# A minibinder against an exposed strand of an M24 peptidase domain

This site on a bacterial Peptidase M24 domain-containing protein posed a mixed chemical problem: a binder had to pair with a strand's backbone while accommodating both hydrophobic and charged side chains. All structures and binding effects described here came from computation, not measurement.

Target sequence: MVDSRTQEIWNAVRDARDAAVTFLREQFELGGEVRGYEVDQVARALIVDRGYGEYFVHRTGHSMDIDLHGSGPNLDNLETRDDRLLVPGIGFSVEPGIYIPDEIGVRSEINVYWGPDGPEVSPRDIQQEIFLLMDV

Starting 78-residue minibinder: MIRIIADKRKVDGKDIYTILVIIGEVEIWVDAESRERLKELTVKYLGAFVDEDIFNELVDVVEASSDNGFQAIKEINN

Structure prediction before any mutation:
Amino acid sequence: MVDSRTQEIWNAVRDARDAAVTFLREQFELGGEVRGYEVDQVARALIVDRGYGEYFVHRTGHSMDIDLHGSGPNLDNLETRDDRLLVPGIGFSVEPGIYIPDEIGVRSEINVYWGPDGPEVSPRDIQQEIFLLMDV
Amino acid sequence: MIRIIADKRKVDGKDIYTILVIIGEVEIWVDAESRERLKELTVKYLGAFVDEDIFNELVDVVEASSDNGFQAIKEINN
Repeated sequence: MVDSRTQEIWNAVRDARDAAVTFLREQFELGGEVRGYEVDQVARALIVDRGYGEYFVHRTGHSMDIDLHGSGPNLDNLETRDDRLLVPGIGFSVEPGIYIPDEIGVRSEINVYWGPDGPEVSPRDIQQEIFLLMDV
Repeated sequence: MIRIIADKRKVDGKDIYTILVIIGEVEIWVDAESRERLKELTVKYLGAFVDEDIFNELVDVVEASSDNGFQAIKEINN
């Protein structure tokens, strides 16, 4: 059985990840421009609202390319306010996390391709619940 | 698939032990400055994934290694 505090922290991380994706999809549908820091603001605000803000100690995500050292916009409003636009053809991670010292860390990482027809999430079937080895 | 990773690395002159559980796009882990504390945190927070046999198997390998940051890995298919 997953500990109730672990479940609460996972729920916050999952919901922040999904809020970032929802924001990206909504902004694309509205024809709006999205800047990297705005995605971080969405994810971070949710984690703050859940009471874990001080434990979300990194940016929401970073750009990726074929070299794994992306030069495009990062999803960052923590150390740097990244105000560059998400332009079609870039990829980036969405990986919010909560790290409580001397206790537990939880992170969920997905990849998003900002395509000409909208954001594409990889993997396509992202986890909504933690599966237990003994839950058969 | 569930992947369980143990490592031991030196950070600011201290040994830091980690048990990391990866389930798809989800990562859950604990860090500690000793094996005993790592076991306590693993039981408390990761006990649904890491039993005592798995813990001892992985941490024994890590402690036998002299390489900083050596990782011991176990994969469980479901």

The binder's third strand paired with target G105 and R107, the preceding loop reached target E109 and Q127, and the first helix lay against target D102 to I104. Each design was compared with the reference, the best design so far. Residues belong to the binder unless marked as the target's.

## The paired strand and its flanks

The design combining W29K, R37H and L41Y showed a loss in predicted affinity. K29 kept the strand's backbone hydrogen bond but lost tryptophan's packing against target V106 and R107. In the helix, H37 gave up the salt bridge to target D102, and a new hydrogen bond from Y41 to that residue's backbone apparently did not compensate.

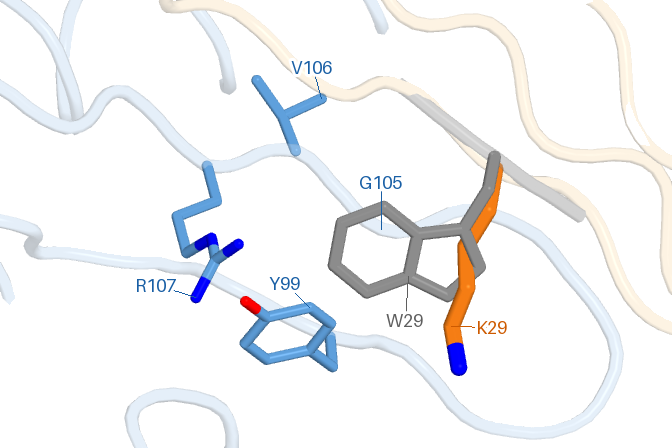
W29K beside target Y99, G105, V106 and R107, with the old side chain gray, the new one orange and target residues blue. Only one of the repeated predictions is pictured each time, with dashes for its possible hydrogen bonds; the text counts only contacts that most of the models share.

The modelled interaction of the V26P, E27D and Y45F design was far weaker than the reference's. No reliable complex emerged. Proline may have distorted the strand where valine had met target W10, while phenylalanine lacked the hydroxyl for tyrosine's hydrogen bond to target E103.

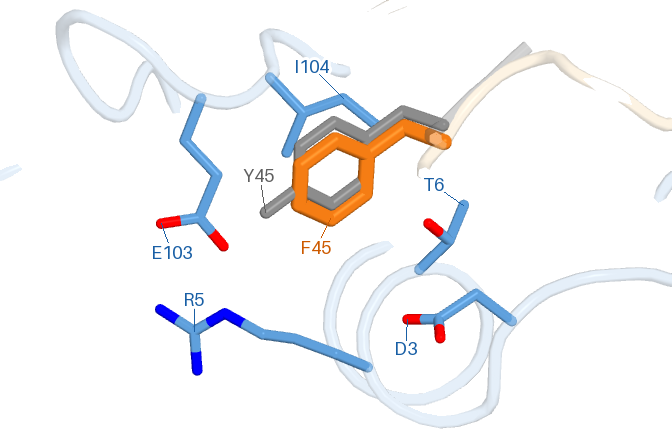
Y45F beside target T6, E103 and I104.

With V30R alone in place, the binder was predicted to fall far below the reference. Valine had only grazed target E103 and I104. The new design could not be placed with confidence, suggesting that a long, charged side chain did not fit this strand position.

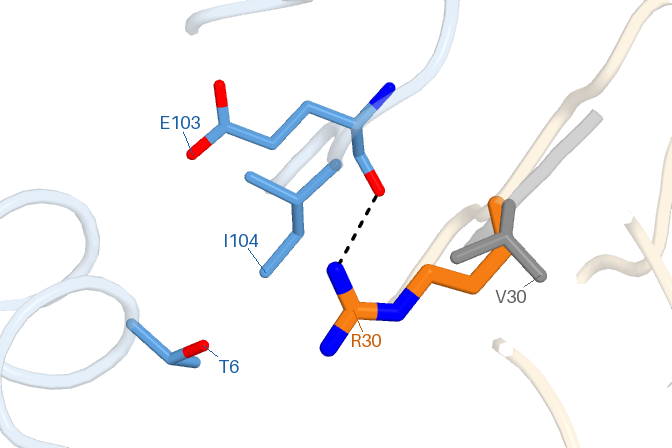
V30R beside target T6, E103 and I104.

Relative to the reference, E25S, K44Y and Y45P seemed to disfavor complex formation in the model. In the loop, S25 kept the backbone bond to target E109 but lost the salt bridge to target R17. P45 shed tyrosine's contacts with target E103 and I104 and may have strained the helix; position 44 stayed peripheral.

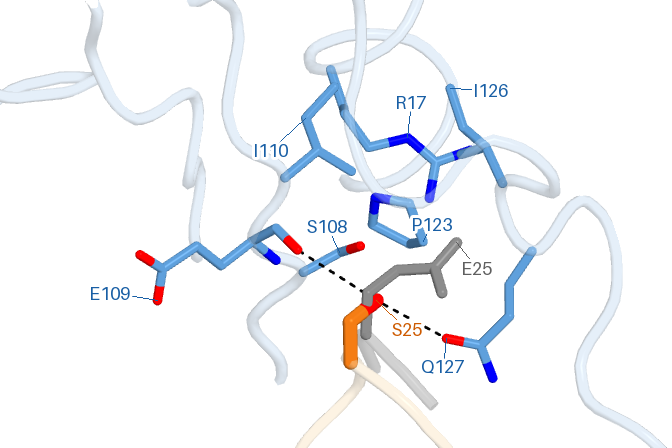
E25S beside target R17, E109 and Q127.

For V26L, L41I and F49H, predicted binding got worse. L26 added contact with target I130, I41 shifted from target D102 to E103, and loop residue H49 bonded to the backbone of target F131. R37 lost its salt bridge, but these mixed changes did not clearly explain the decline.

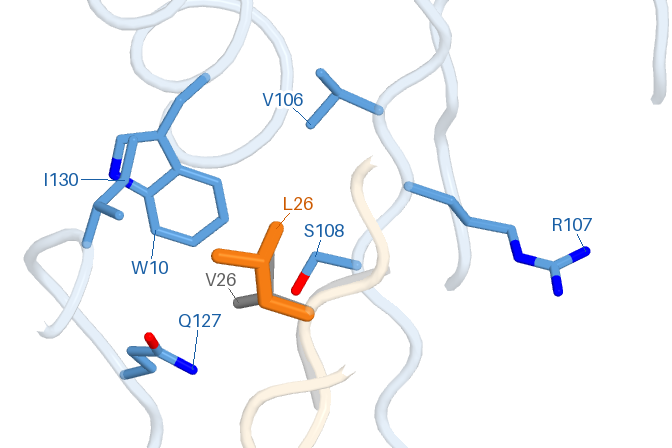
V26L beside target W10, Q127 and I130.

The I2T, G24Y and E27W design showed essentially no change in predicted affinity. W27 replaced the salt bridge to target R107 with packing and kept the backbone bond, suggesting that the charge was dispensable. Positions 2 and 24 made little or no contact before or after.

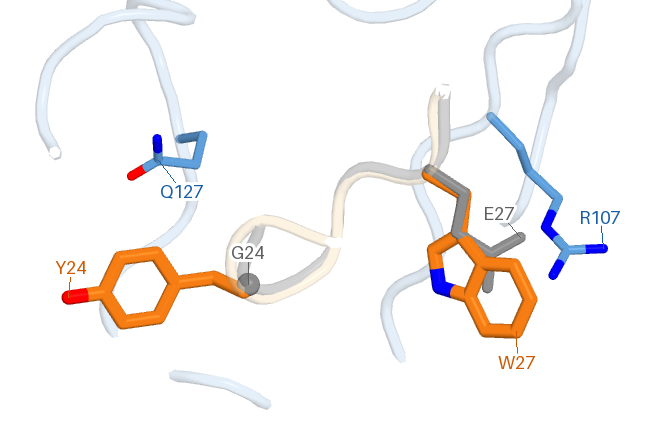
E27W and G24Y beside target R107 and Q127.

The computed interaction of the E27F, I28R and R37A design lost much strength against the reference. No dependable binding geometry was found. Arginine may have been unwelcome where I28 had rested on hydrophobic target I104 and V106, although its effect was not isolated.

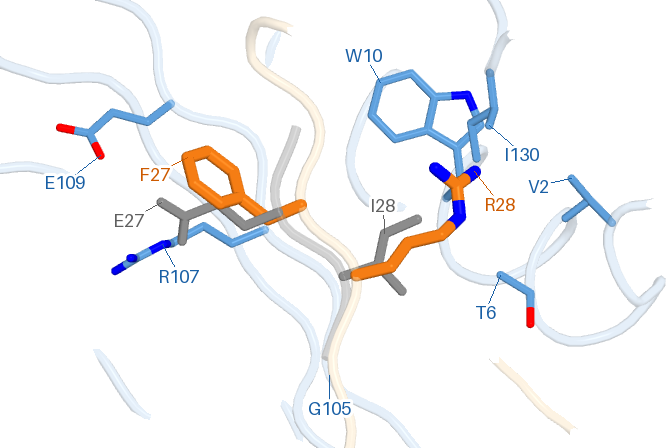
I28R and E27F laid onto the earlier design's pose, near target W10, R107 and I130.

Carrying I23H, I28H and Y45N, the binder was predicted to underperform the reference by a wide margin. H23 exchanged a backbone bond to target Q127 for contact with target F131. H28 kept target V106 but lost target I104, and N45 no longer packed against target E103. Poorer hydrophobic coverage was a plausible cause.

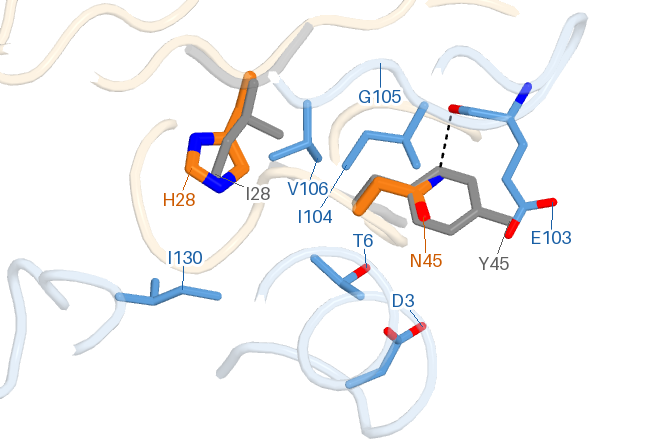
Y45N and I28H beside target E103, I104 and V106.

## The helix, its following loop and nearby strands

A48P appeared to leave modelled complex formation unaffected. This loop position moved its contact from target V2 to M1, apparently an even trade at the end of the target chain.

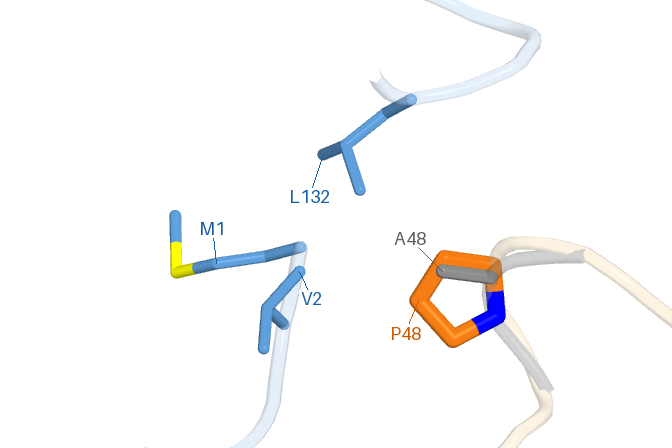
A48P beside target M1, V2 and L132.

As for I23L, Y45R and F49M, predicted binding stayed about where it was. R45 retained packing against target E103 and I104 and formed salt bridges with target D3 and E103, perhaps offset by repulsion from target R5. L23 lost the backbone bond to target Q127, while M49 gained contact with target L133.

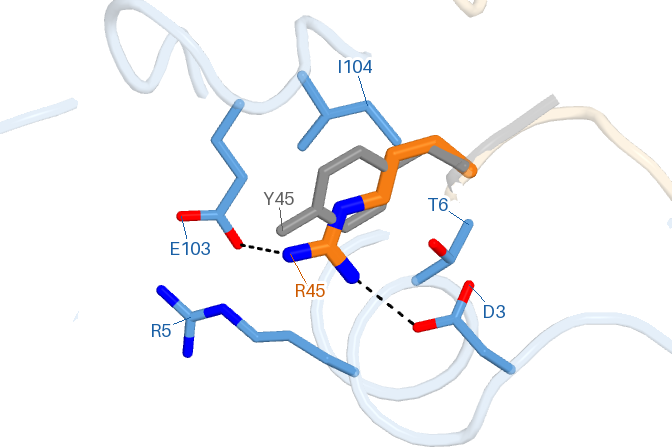
Y45R beside target D3, R5, E103 and I104.

The design with I28N, L41M and F49I showed a large loss in predicted affinity. It gave no trustworthy complex to inspect. The swaps at 41 and 49 remained hydrophobic, so suspicion fell on polar N28, which replaced the isoleucine facing target I104 and V106.

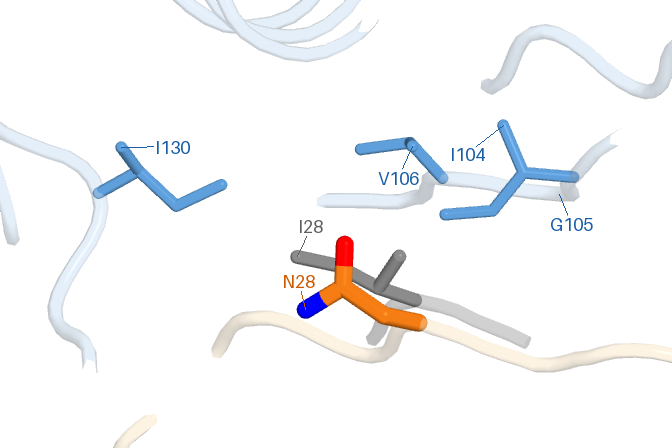
I28N beside target I104, V106 and I130.

## The hairpin loop and the polar rim

The modelled interaction of the I2M, E25K and E27F design kept roughly the reference's strength. K25 and F27 lost the salt bridges to target R17 and R107 but preserved backbone pairing. New packing, by F27 against target R107 and M2 against target L133, may have compensated.

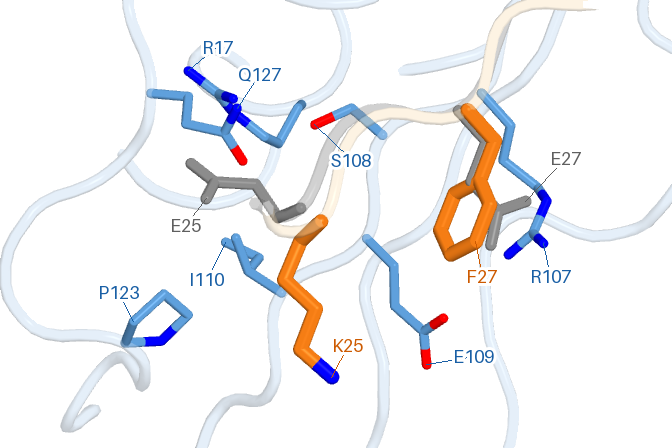
E25K and E27F beside target R17, R107 and E109.

With G24P, V26T and Y45A in place, the binder approximately matched the reference in predicted binding. T26 stayed against target W10 and added hydrogen bonds to target W10 and Q127, while P24 remained marginal. A45 lost target E103 but still touched target I104, suggesting that tyrosine was replaceable in this setting.

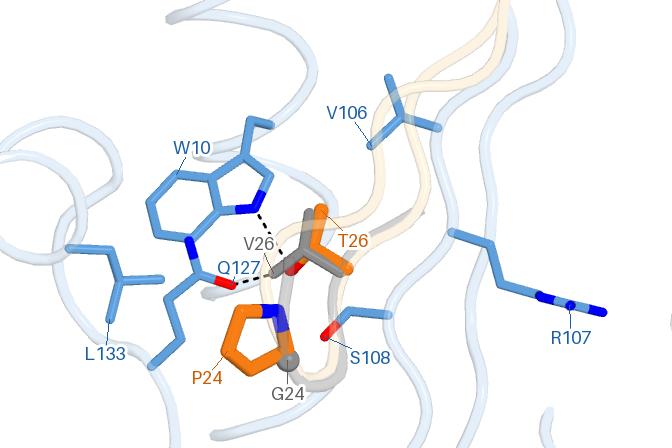
V26T and G24P beside target W10, Q127 and L133.

Relative to the reference, R37N seemed to leave predicted complex formation unchanged. Asparagine lost both the salt bridge and the hydrogen bond to target D102, implying that this helix contact contributed little net stability.

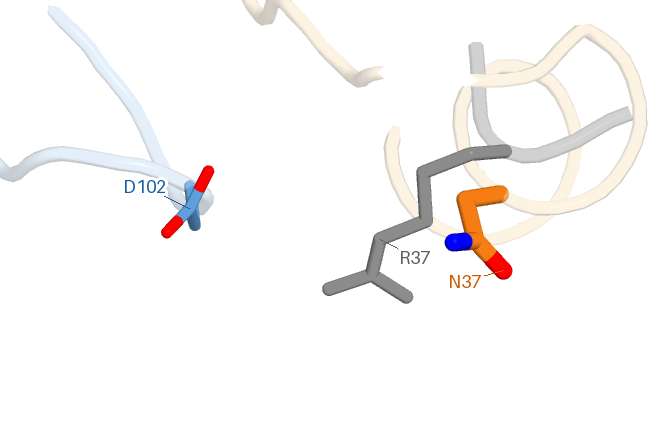
R37N beside target D102.

For I23L alone, computed binding held about level. The backbone bond from this second-strand position to target Q127 disappeared and leucine found no lasting partner, so that bond appeared expendable.

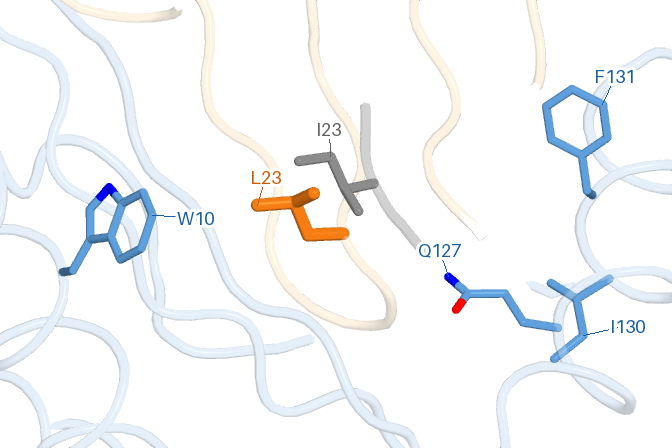
I23L beside target W10, Q127, I130 and F131.

## Along the third strand and its neighbors

The V30T design showed a gain in predicted affinity and became the reference. Where valine had made only glancing contact, threonine hydrogen-bonded to the backbone of target E103. A hydroxyl on a similarly sized, strand-favoring side chain probably satisfied this polar group without crowding it.

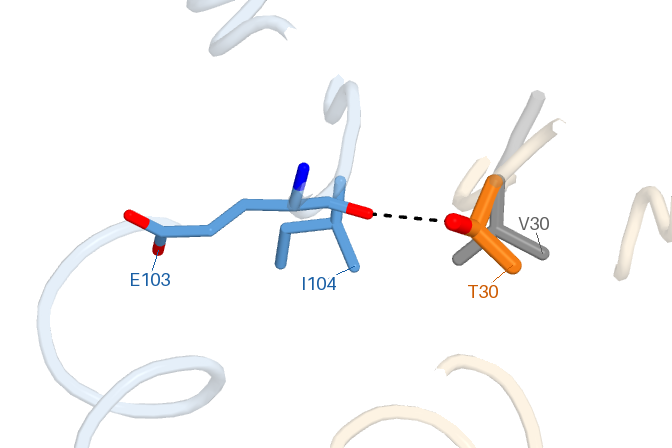
V30T beside target E103 and I104.

The modelled interaction of the G24Y, W29L and T30L design lost strength against this new reference. L29 kept its backbone bond but lost packing against target Y99, G105 and V106. L30 traded threonine's hydrogen bond for contact with target I104, and Y24 only brushed target Q127. Either strand swap could have been responsible.

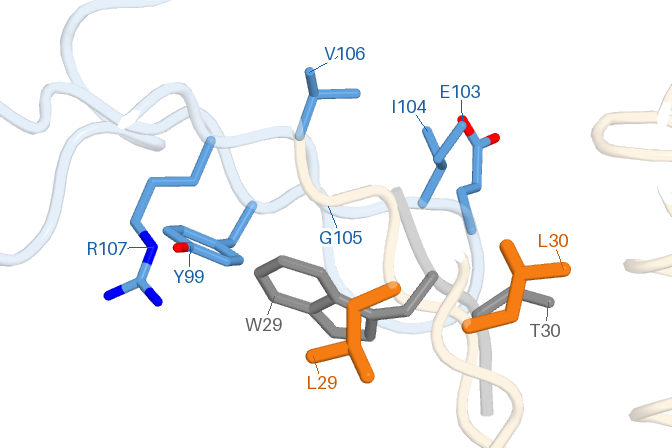
W29L and T30L beside target Y99, E103, I104 and V106.

With I23E, E25N and W29Q, the binder was expected to perform far below the reference. No bound arrangement could be assigned reliably. The swaps put a charge at marginal position 23, neutralized the loop residue beside target I126 and Q127, and removed the ring covering target Y99; their effects could not be separated.

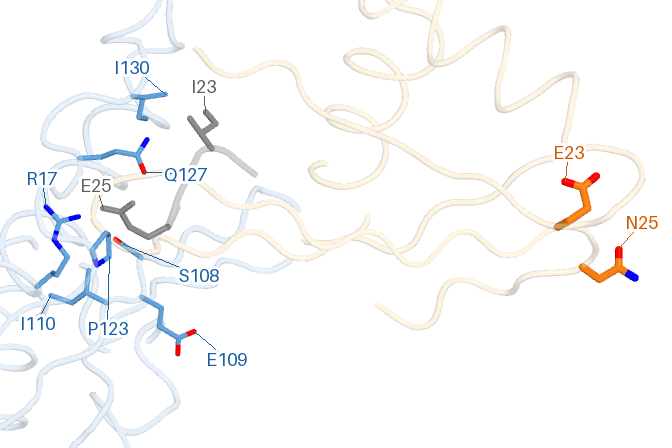
E25N and I23E laid onto the earlier design's pose, near target R17, E109 and Q127.

Relative to the reference, E25D, I28M and L41K were predicted to favor complex formation, and all were kept. D25 made a salt bridge to target R17 and a hydrogen bond to target S108, both absent from the reference. M28 preserved contact with target V106 and I130. Where leucine had simply rested against target D102, K41 hydrogen-bonded to the backbones of target D102 and E103. No single swap could be credited.

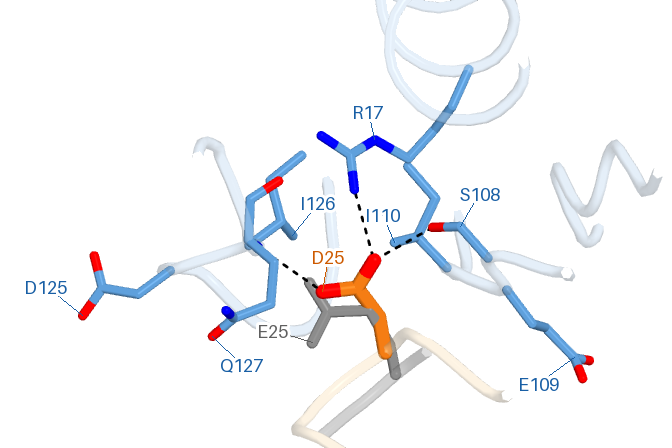
E25D beside target R17, S108, E109 and Q127.

## The assembled interface

The best design carried E25D, I28M, V30T and L41K. It was predicted to bind far better than the starting design, with a confidently modelled interface.

Final sequence: MIRIIADKRKVDGKDIYTILVIIGDVEMWTDAESRERLKEKTVKYLGAFVDEDIFNELVDVVEASSDNGFQAIKEINN

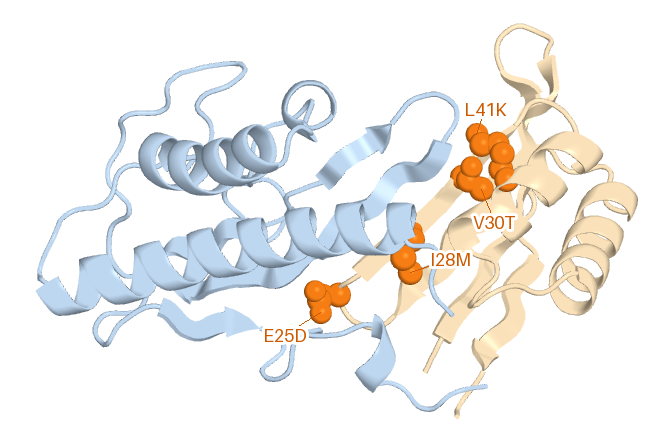
The final complex, with the target pale blue, the binder pale orange and side chains that differ from the start as orange spheres.

The predictions favored a binder whose backbone at 25, 27 and 29 paired with target E109, R107 and G105. Along that strand, they favored valine or threonine at 26 against target W10, hydrophobic isoleucine or methionine at 28, and tryptophan at 29 over target Y99. Threonine at 30, reaching the target backbone, was the only swap that helped in isolation. Aspartate at 25 and lysine at 41 were favored jointly with methionine at 28, whereas the original salt bridges at 25, 27 and 37 were each dispensable in at least one design.

The predictions argued most directly against arginine at 30. On the weaker evidence of combined swaps, they also argued against leucine at 30, polar or charged residues at 28, loss of the aromatic ring at 29, and proline at strand position 26 or helix position 45.